# Antibody mutations against a HicA family toxin

The target is a type II toxin-antitoxin system HicA family toxin from Micrococcales.

Target sequence: MKEAKRGEVEKFLREQGYSVASDKGDHTKWSKPGARSIPLPRHNRISPGVLRSIEKVIGHLPEEWK

Starting antibody Fv, with each chain numbered sequentially: VH: QVQLVQSGAEVKKPGSSVKVSCKASGGTFDMITISWVRQAPGQGLEWMGWIVTNNVFLNYAQKFQGRVIITADESSNTAYMELNSLKSEDTAVYYCAKITYFSDSGSKYSGTSAPGIWGQGTMVTVSS VL: DIVLTQTPLSLPVSLGDQASISCRSSQSLLDDDGNNYLHWYLQKPGQSPKLLIYKASNRASGVPDRFSGSGSGTDFTLKISRVEAEDLGVYFCSQILSLDDITFGAGTKLELK

Backbone model:
Amino acid sequence: MKEAKRGEVEKFLREQGYSVASDKGDHTKWSKPGARSIPLPRHNRISPGVLRSIEKVIGHLPEEWK
Amino acid sequence: QVQLVQSGAEVKKPGSSVKVSCKASGGTFDMITISWVRQAPGQGLEWMGWIVTNNVFLNYAQKFQGRVIITADESSNTAYMELNSLKSEDTAVYYCAKITYFSDSGSKYSGTSAPGIWGQGTMVTVSS
Amino acid sequence: DIVLTQTPLSLPVSLGDQASISCRSSQSLLDDDGNNYLHWYLQKPGQSPKLLIYKASNRASGVPDRFSGSGSGTDFTLKISRVEAEDLGVYFCSQILSLDDITFGAGTKLELK
Repeated sequence: MKEAKRGEVEKFLREQGYSVASDKGDHTKWSKPGARSIPLPRHNRISPGVLRSIEKVIGHLPEEWK
Repeated sequence: QVQLVQSGAEVKKPGSSVKVSCKASGGTFDMITISWVRQAPGQGLEWMGWIVTNNVFLNYAQKFQGRVIITADESSNTAYMELNSLKSEDTAVYYCAKITYFSDSGSKYSGTSAPGIWGQGTMVTVSS
Repeated sequence: DIVLTQTPLSLPVSLGDQASISCRSSQSLLDDDGNNYLHWYLQKPGQSPKLLIYKASNRASGVPDRFSGSGSGTDFTLKISRVEAEDLGVYFCSQILSLDDITFGAGTKLELK
């Protein structure tokens, strides 16, 4: 699992039907009806650990992040 | 603001396990990321892993993969770190720390995330 | 792993002295956004670490302006213009290009002569 840029992850989440439910505090909270919310760190690089956790929630990731 | 209170000091024998708790209180509890860091006597700091308390997002440092288990109880905003197969070199103060966003003006992009609010530490002594 | 090498490991000073602490990284900490993800912490005796400087040169809230950070890429410096008694303790540099791979320097103990 590679790292990804925050903007690329945000684009992917929008494509998967997520929207920002909260953009306060230390994380951006991304939500989709019927799905577990995704806490996205306020960091330039989104770590492999976060990407693996997103994959567990969504079921897939772009191949370029793997 | 958010405060982190850890469980008390422990004395353990080699080969046993330890489980340290870290309860977050005060402030707003909407998805807290807790990172675990240890410090052996007279040594520097060593990152062990992290977990999100409201969503079970987690990762482990490679050095501790297979020996460390980090868990969270969403209802009590408490994180736990369990270290198995203890050795004398695991003698250290174990800290939990909340990942905090630091910026000079509240900007969402001009800052960075880092361990910002630390628990008081839990001394774990492993002796034969 | 990114290795951070601090020098000196011990820095004896008199109050009012200028102090300078170096941190060298085995890899560049300059990310493609133009920022250096090198941070400085102070651990006072018997206390938990506290963030002083983030992204090489930005003081955290409440940190006095006698603390300044500089450097880029692989070489970074923390300076204290006039050391006060409350500044004594161990200073750590830390790199956080990714939250999954945080590493720390071995520390520099700032202590009285």

All structures and binding effects here are computed and would need testing by experiment.

## Heavy I99Q / light D32Q

With heavy I99Q and light D32Q, the predicted interaction is essentially undisturbed. Heavy Gln99 in CDR-H3 lies more closely against target Asp26 than isoleucine does, while neutral light Gln32 in CDR-L1 gives up a salt bridge to target Lys5. Heavy Lys98 also loses its bridge to Asp26. Gains and losses may cancel, and the starting design stays.

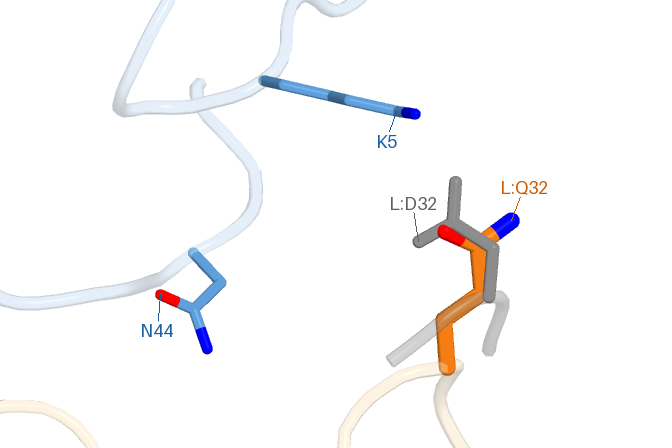
Light D32Q near target Lys5 and Asn44, with the old side chain gray, the new one orange and target residues blue. Here and below, any dashes link polar atoms that lie close in one sampled model; the text follows the consensus of the predictions, so the two can differ.

## Heavy L58Q / light D100V

Calculations indicate that heavy L58Q and light D100V disfavor complex formation. Heavy position 58 in CDR-H2 is peripheral with either residue. In CDR-L3, light Asp100 hydrogen-bonds to target Ser47 and the Gly49 backbone, whereas valine can only rest against Ser47. Losing those polar contacts is the likelier cause, and the pair is dropped.

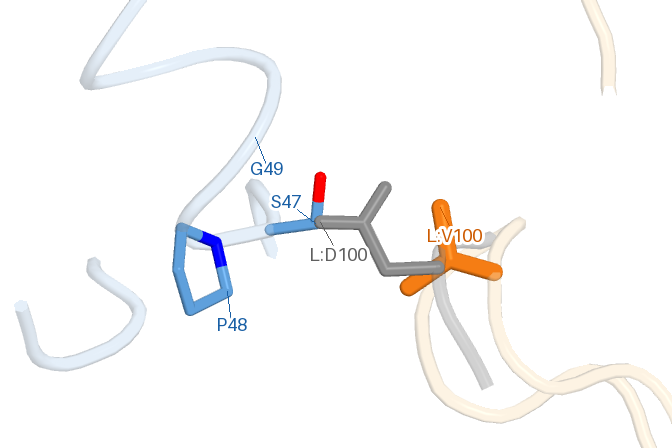
Light D100V with target Ser47, Pro48 and Gly49.

## Heavy F29W / heavy L58K

Following heavy F29W/L58K, the modelled complex is more stable. Heavy position 29 in CDR-H1 makes no lasting target contact before or after, and heavy Lys58 only brushes target Gly49 and Ser53, as leucine does. Light Asp31 gains a salt bridge to target Lys5, but the mutated residues' own contacts do not explain the gain. This becomes the best design so far.

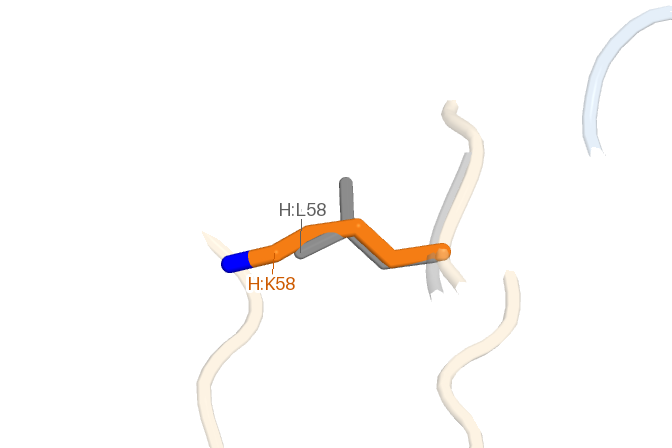
Heavy L58K, with no target residue close enough to be drawn.

## Heavy I99V / light Y37G

Due to heavy I99V and light Y37G, the predicted interaction is undermined. Heavy position 99 still just grazes target Asp26. Light Gly37 removes the CDR-L1 ring that lies against target His43, and heavy Thr112 loses its hydrogen bond to that histidine. Glycine may leave the loop too flexible or its neighbors unsupported. Neither mutation is kept.

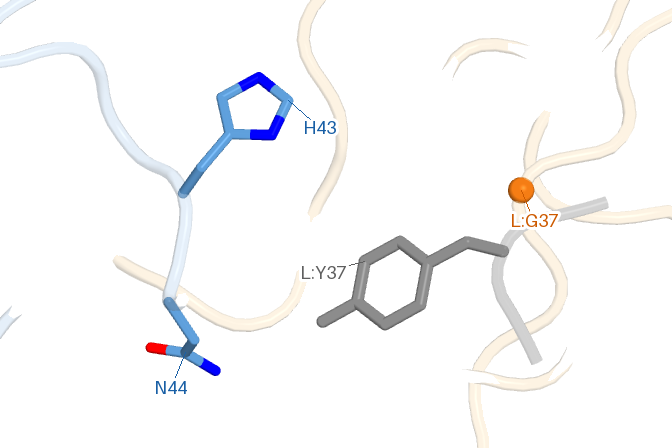
Light Y37G with target His43 and Asn44.

## Heavy F57Y / light I96M

Calculations indicate that heavy F57Y and light I96M strongly disfavor the complex. Heavy Phe57 in CDR-H2 covers a largely nonpolar target patch of Ile38, Pro39, Val50, Ser53, Ile54 and Val57. Tyrosine retains only Ile38, Pro39 and Ser53, perhaps because its hydroxyl is costly to bury. Light Met96 in CDR-L3 preserves the backbone hydrogen bond to target His43. The pair is discarded.

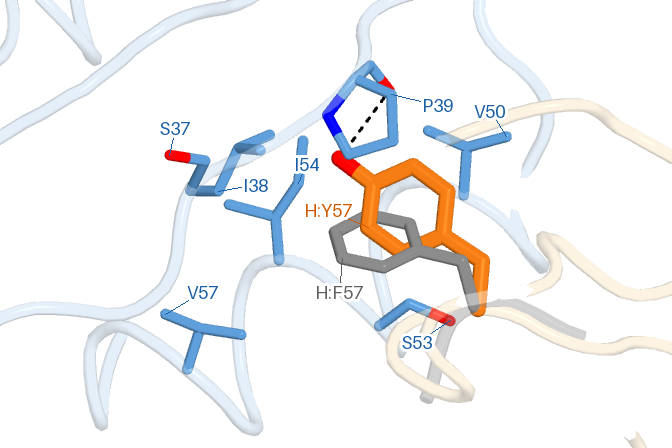
Heavy F57Y with target Ser37, Ile38, Pro39, Val50, Ser53, Ile54 and Val57.

## Heavy M31F / light Y37N

Following heavy M31F and light Y37N, the complex is predicted to be more stable. In CDR-H1, heavy Met31 touches target Lys29, Ser37 and Pro39. Phenylalanine trades Ser37 for His27, adding both packing and a backbone hydrogen bond there, and its flat ring plausibly suits this surface.

Light Asn37 leaves target His43 and only skims Arg45, so tyrosine is not indispensable here. Neither mutation can take the credit alone, and both enter the best design so far.

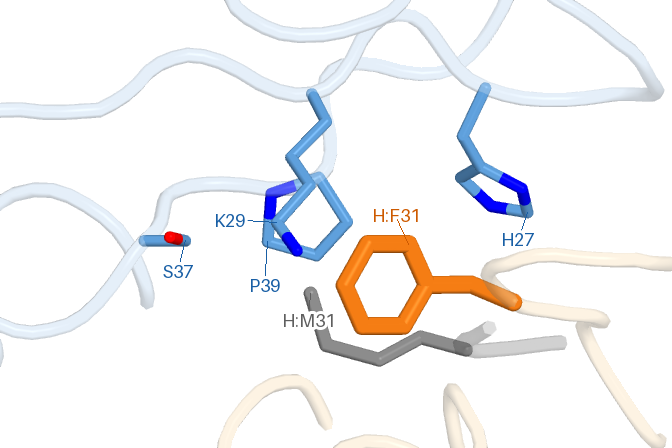
Heavy M31F with target His27, Lys29, Ser37 and Pro39.

## Heavy F31L / heavy S113G

Heavy F31L/S113G undermines the modelled interaction. Heavy Leu31 keeps the backbone bond to target His27 and the contact with Pro39, but no longer packs against His27 or Lys29, which supports a role for the broader ring. Heavy position 113 in CDR-H3 remains at the fringe of target His43, though glycine could loosen the loop. Neither change is retained.

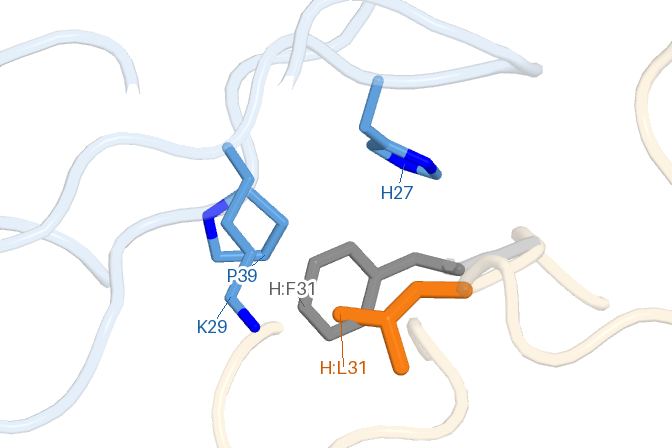
Heavy F31L with target His27, Lys29 and Pro39.

## Heavy F57D / heavy N59D

Calculations indicate that heavy F57D/N59D strongly disfavors complex formation. The antibody cannot be placed reliably, so its new contacts are unknown. Beforehand, heavy Phe57 covers the nonpolar target patch around Ile38 and Ile54, and heavy Asn59 sits against target Gly49. Carboxylates would probably pay heavily to shed water there. The design is set aside.

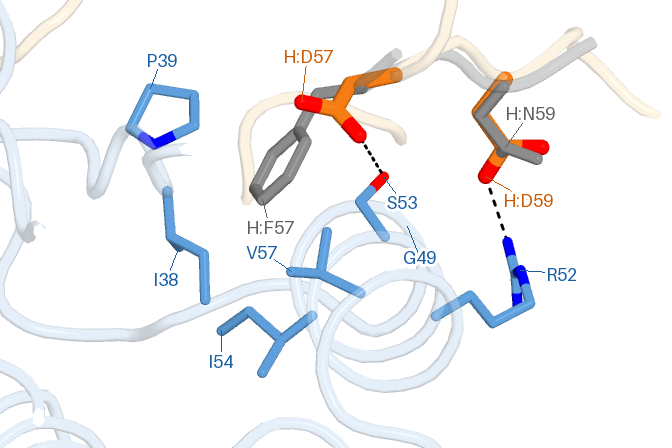
Heavy F57D/N59D with target Ile38, Pro39, Gly49, Arg52, Ser53, Ile54 and Val57.

## Heavy K108R / heavy G111S

Following heavy K108R/G111S, both in CDR-H3, the computed complex is more stable. Heavy Arg108 maintains lysine's salt bridge to target Asp23 and adds a backbone hydrogen bond to target Arg42. Heavy Ser111 loses glycine's backbone bond to target Arg45 and only brushes the His43–Arg45 stretch. Arginine's longer reach or a stiffer loop could be responsible. Both mutations join the best design so far.

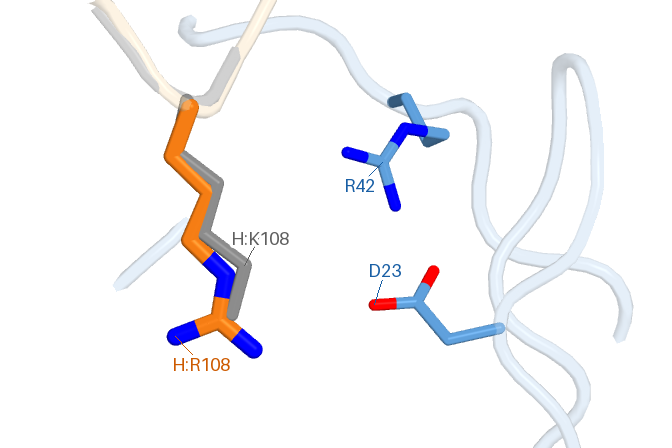
Heavy K108R with target Asp23 and Arg42.

## Heavy T33N / heavy S111D

Due to heavy T33N/S111D, the predicted interaction is severely undermined. Heavy Thr33 in CDR-H1 hydrogen-bonds to target His27, and asparagine, though also polar, fails to reproduce that bond. Heavy Asp111 gains one to target Asn44, but neighboring heavy Ser110 stops packing against target His43. A new hydrogen bond apparently need not repay disruption elsewhere, and the pair is dropped.

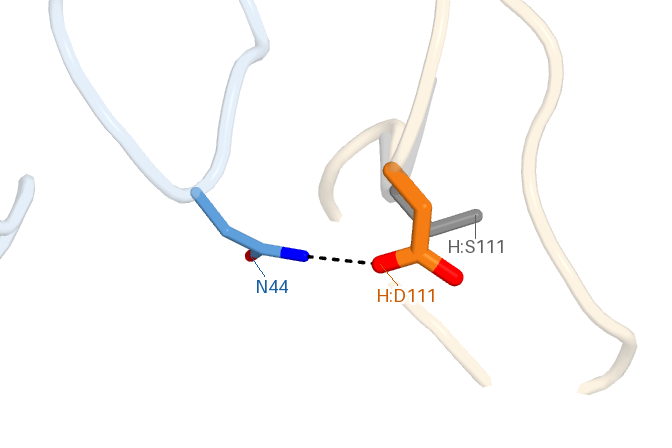
Heavy S111D with target Asn44.

## Heavy R108H / light D100E

Calculations indicate that heavy R108H and light D100E sharply disfavor the complex. Shorter and mostly neutral, heavy His108 loses the salt bridge to target Asp23 and the backbone bond to Arg42. Light Glu100 keeps its bond to the target Gly49 backbone and exchanges the Ser47 bond for contact with Pro48 and a salt bridge to Arg52. Losing arginine seems the likelier cost, but either mutation could contribute, and neither is kept.

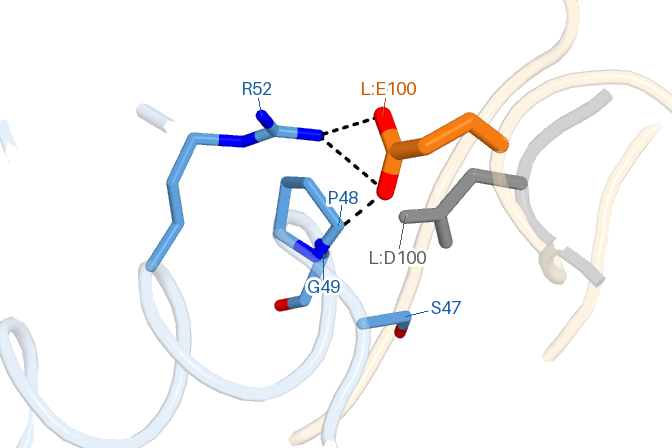
Light D100E with target Ser47, Pro48, Gly49 and Arg52.

## Heavy F57Y / light D33N

Following heavy F57Y and light D33N, the modelled complex is far less stable. This time heavy Tyr57 touches the same target residues as phenylalanine, and light position 33 in CDR-L1 stays marginal near target Asn44. These contacts do not explain so large a drop. Burying a hydroxyl would fit both tyrosine designs, although each carries another mutation. The best design so far is unchanged.

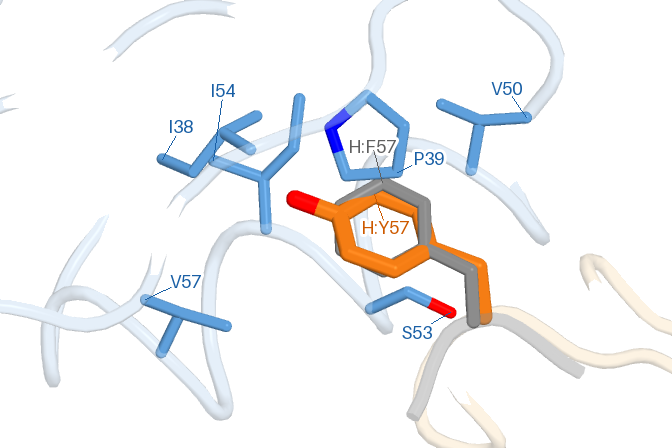
Heavy F57Y with target Ile38, Pro39, Val50, Ser53, Ile54 and Val57.

## Heavy Y101K / heavy S113L

Heavy Y101K/S113L greatly undermines the predicted interaction. In CDR-H3, heavy Tyr101 lies against target Asp26, Pro41 and His43. Lysine makes a backbone hydrogen bond to Asp26, but gives up that packing and brings a positive charge beside target Arg42, where repulsion is likely. Heavy Leu113 gains contact with His43, seemingly too little to compensate. The pair is discarded.

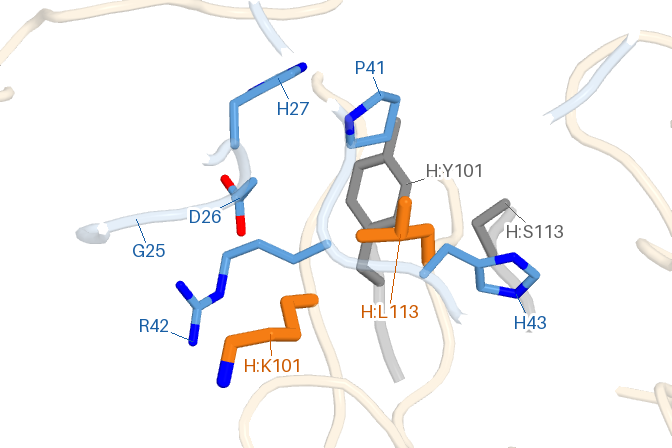
Heavy Y101K/S113L with target Gly25, Asp26, His27, Pro41, Arg42 and His43.

## Heavy S110D / heavy S113Y

Calculations indicate that heavy S110D/S113Y disfavors complex formation. Heavy Ser110 nestles against target His43 and hydrogen-bonds to Arg42 and Asn44, largely through backbone atoms. Aspartate merely grazes Asn44, suggesting that a larger, charged group disturbs this close fit. Heavy Tyr113 adds packing against His43, but the design is not carried forward.

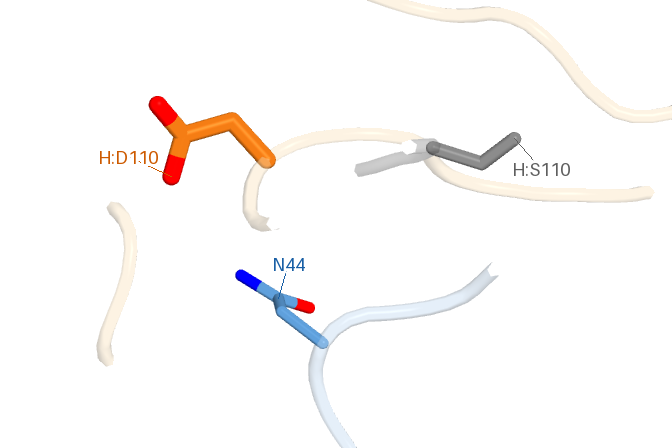
Heavy S110D near target Asn44, with the old binder laid onto the new pose.

## Heavy V52T / heavy Y109F

Following heavy V52T/Y109F, the complex is predicted to be much less stable. Heavy Thr52 in CDR-H2 still meets target Pro39, and heavy Phe109 in CDR-H3 still lies against target Arg6 and Arg42, although heavy Asn54 loses contact with Pro39. The contacts leave the size of the loss unexplained. Adding a hydroxyl beside proline or removing one beside arginines may matter. Neither mutation is kept.

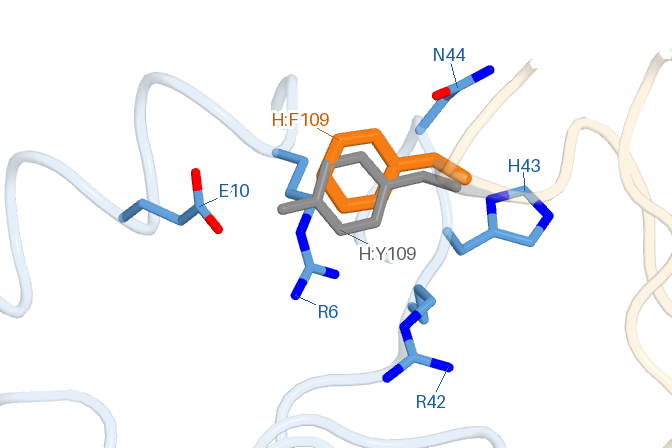
Heavy Y109F with target Arg6, Glu10, Arg42, His43 and Asn44.

## What the target wants from a binder

The best design overall carries heavy F29W/M31F/L58K/K108R/G111S and light Y37N. It is predicted to bind far better than the starting antibody, with a confidently modelled interface.

Final sequence: VH: QVQLVQSGAEVKKPGSSVKVSCKASGGTWDFITISWVRQAPGQGLEWMGWIVTNNVFKNYAQKFQGRVIITADESSNTAYMELNSLKSEDTAVYYCAKITYFSDSGSRYSSTSAPGIWGQGTMVTVSS VL: DIVLTQTPLSLPVSLGDQASISCRSSQSLLDDDGNNNLHWYLQKPGQSPKLLIYKASNRASGVPDRFSGSGSGTDFTLKISRVEAEDLGVYFCSQILSLDDITFGAGTKLELK

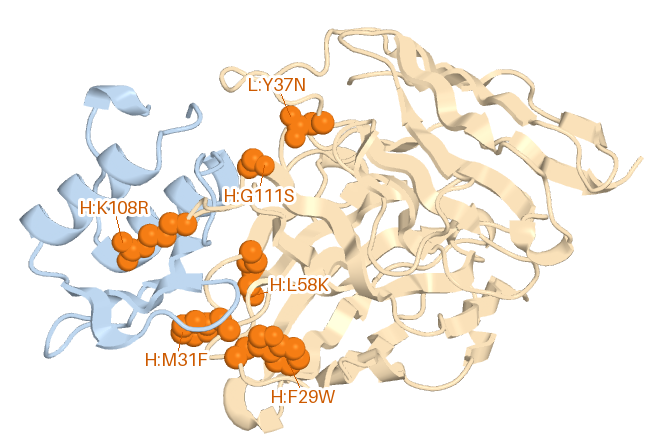
The whole final complex, with the target pale blue, the binder pale orange and side chains that differ from the start as orange spheres.

The predictions favor nonpolar cover for the target surface around Ile38, Pro39, Val50 and Ile54, supplied by heavy Trp50, Val52 and Phe57. Beside it, target His27 appears to suit an aromatic ring at heavy 31 and a hydrogen-bonding threonine at heavy 33.

They also favor complementary charges: heavy Arg108 and Lys98 for target Asp23 and Asp26, and light Asp31 for target Arg45. The target loop from Pro41 to Asn44 is held by heavy Tyr101, Tyr109 and the small, polar Ser110, while light Asp100 bonds to target Ser47 and Gly49.

Because mutations come in pairs, individual effects remain inferences. With that limit, the predictions argue against polar or charged groups on the nonpolar patch, lysine at heavy 101 beside target Arg42, aspartate at heavy 110 or 111, and shortening the positive side chain that reaches target Asp23.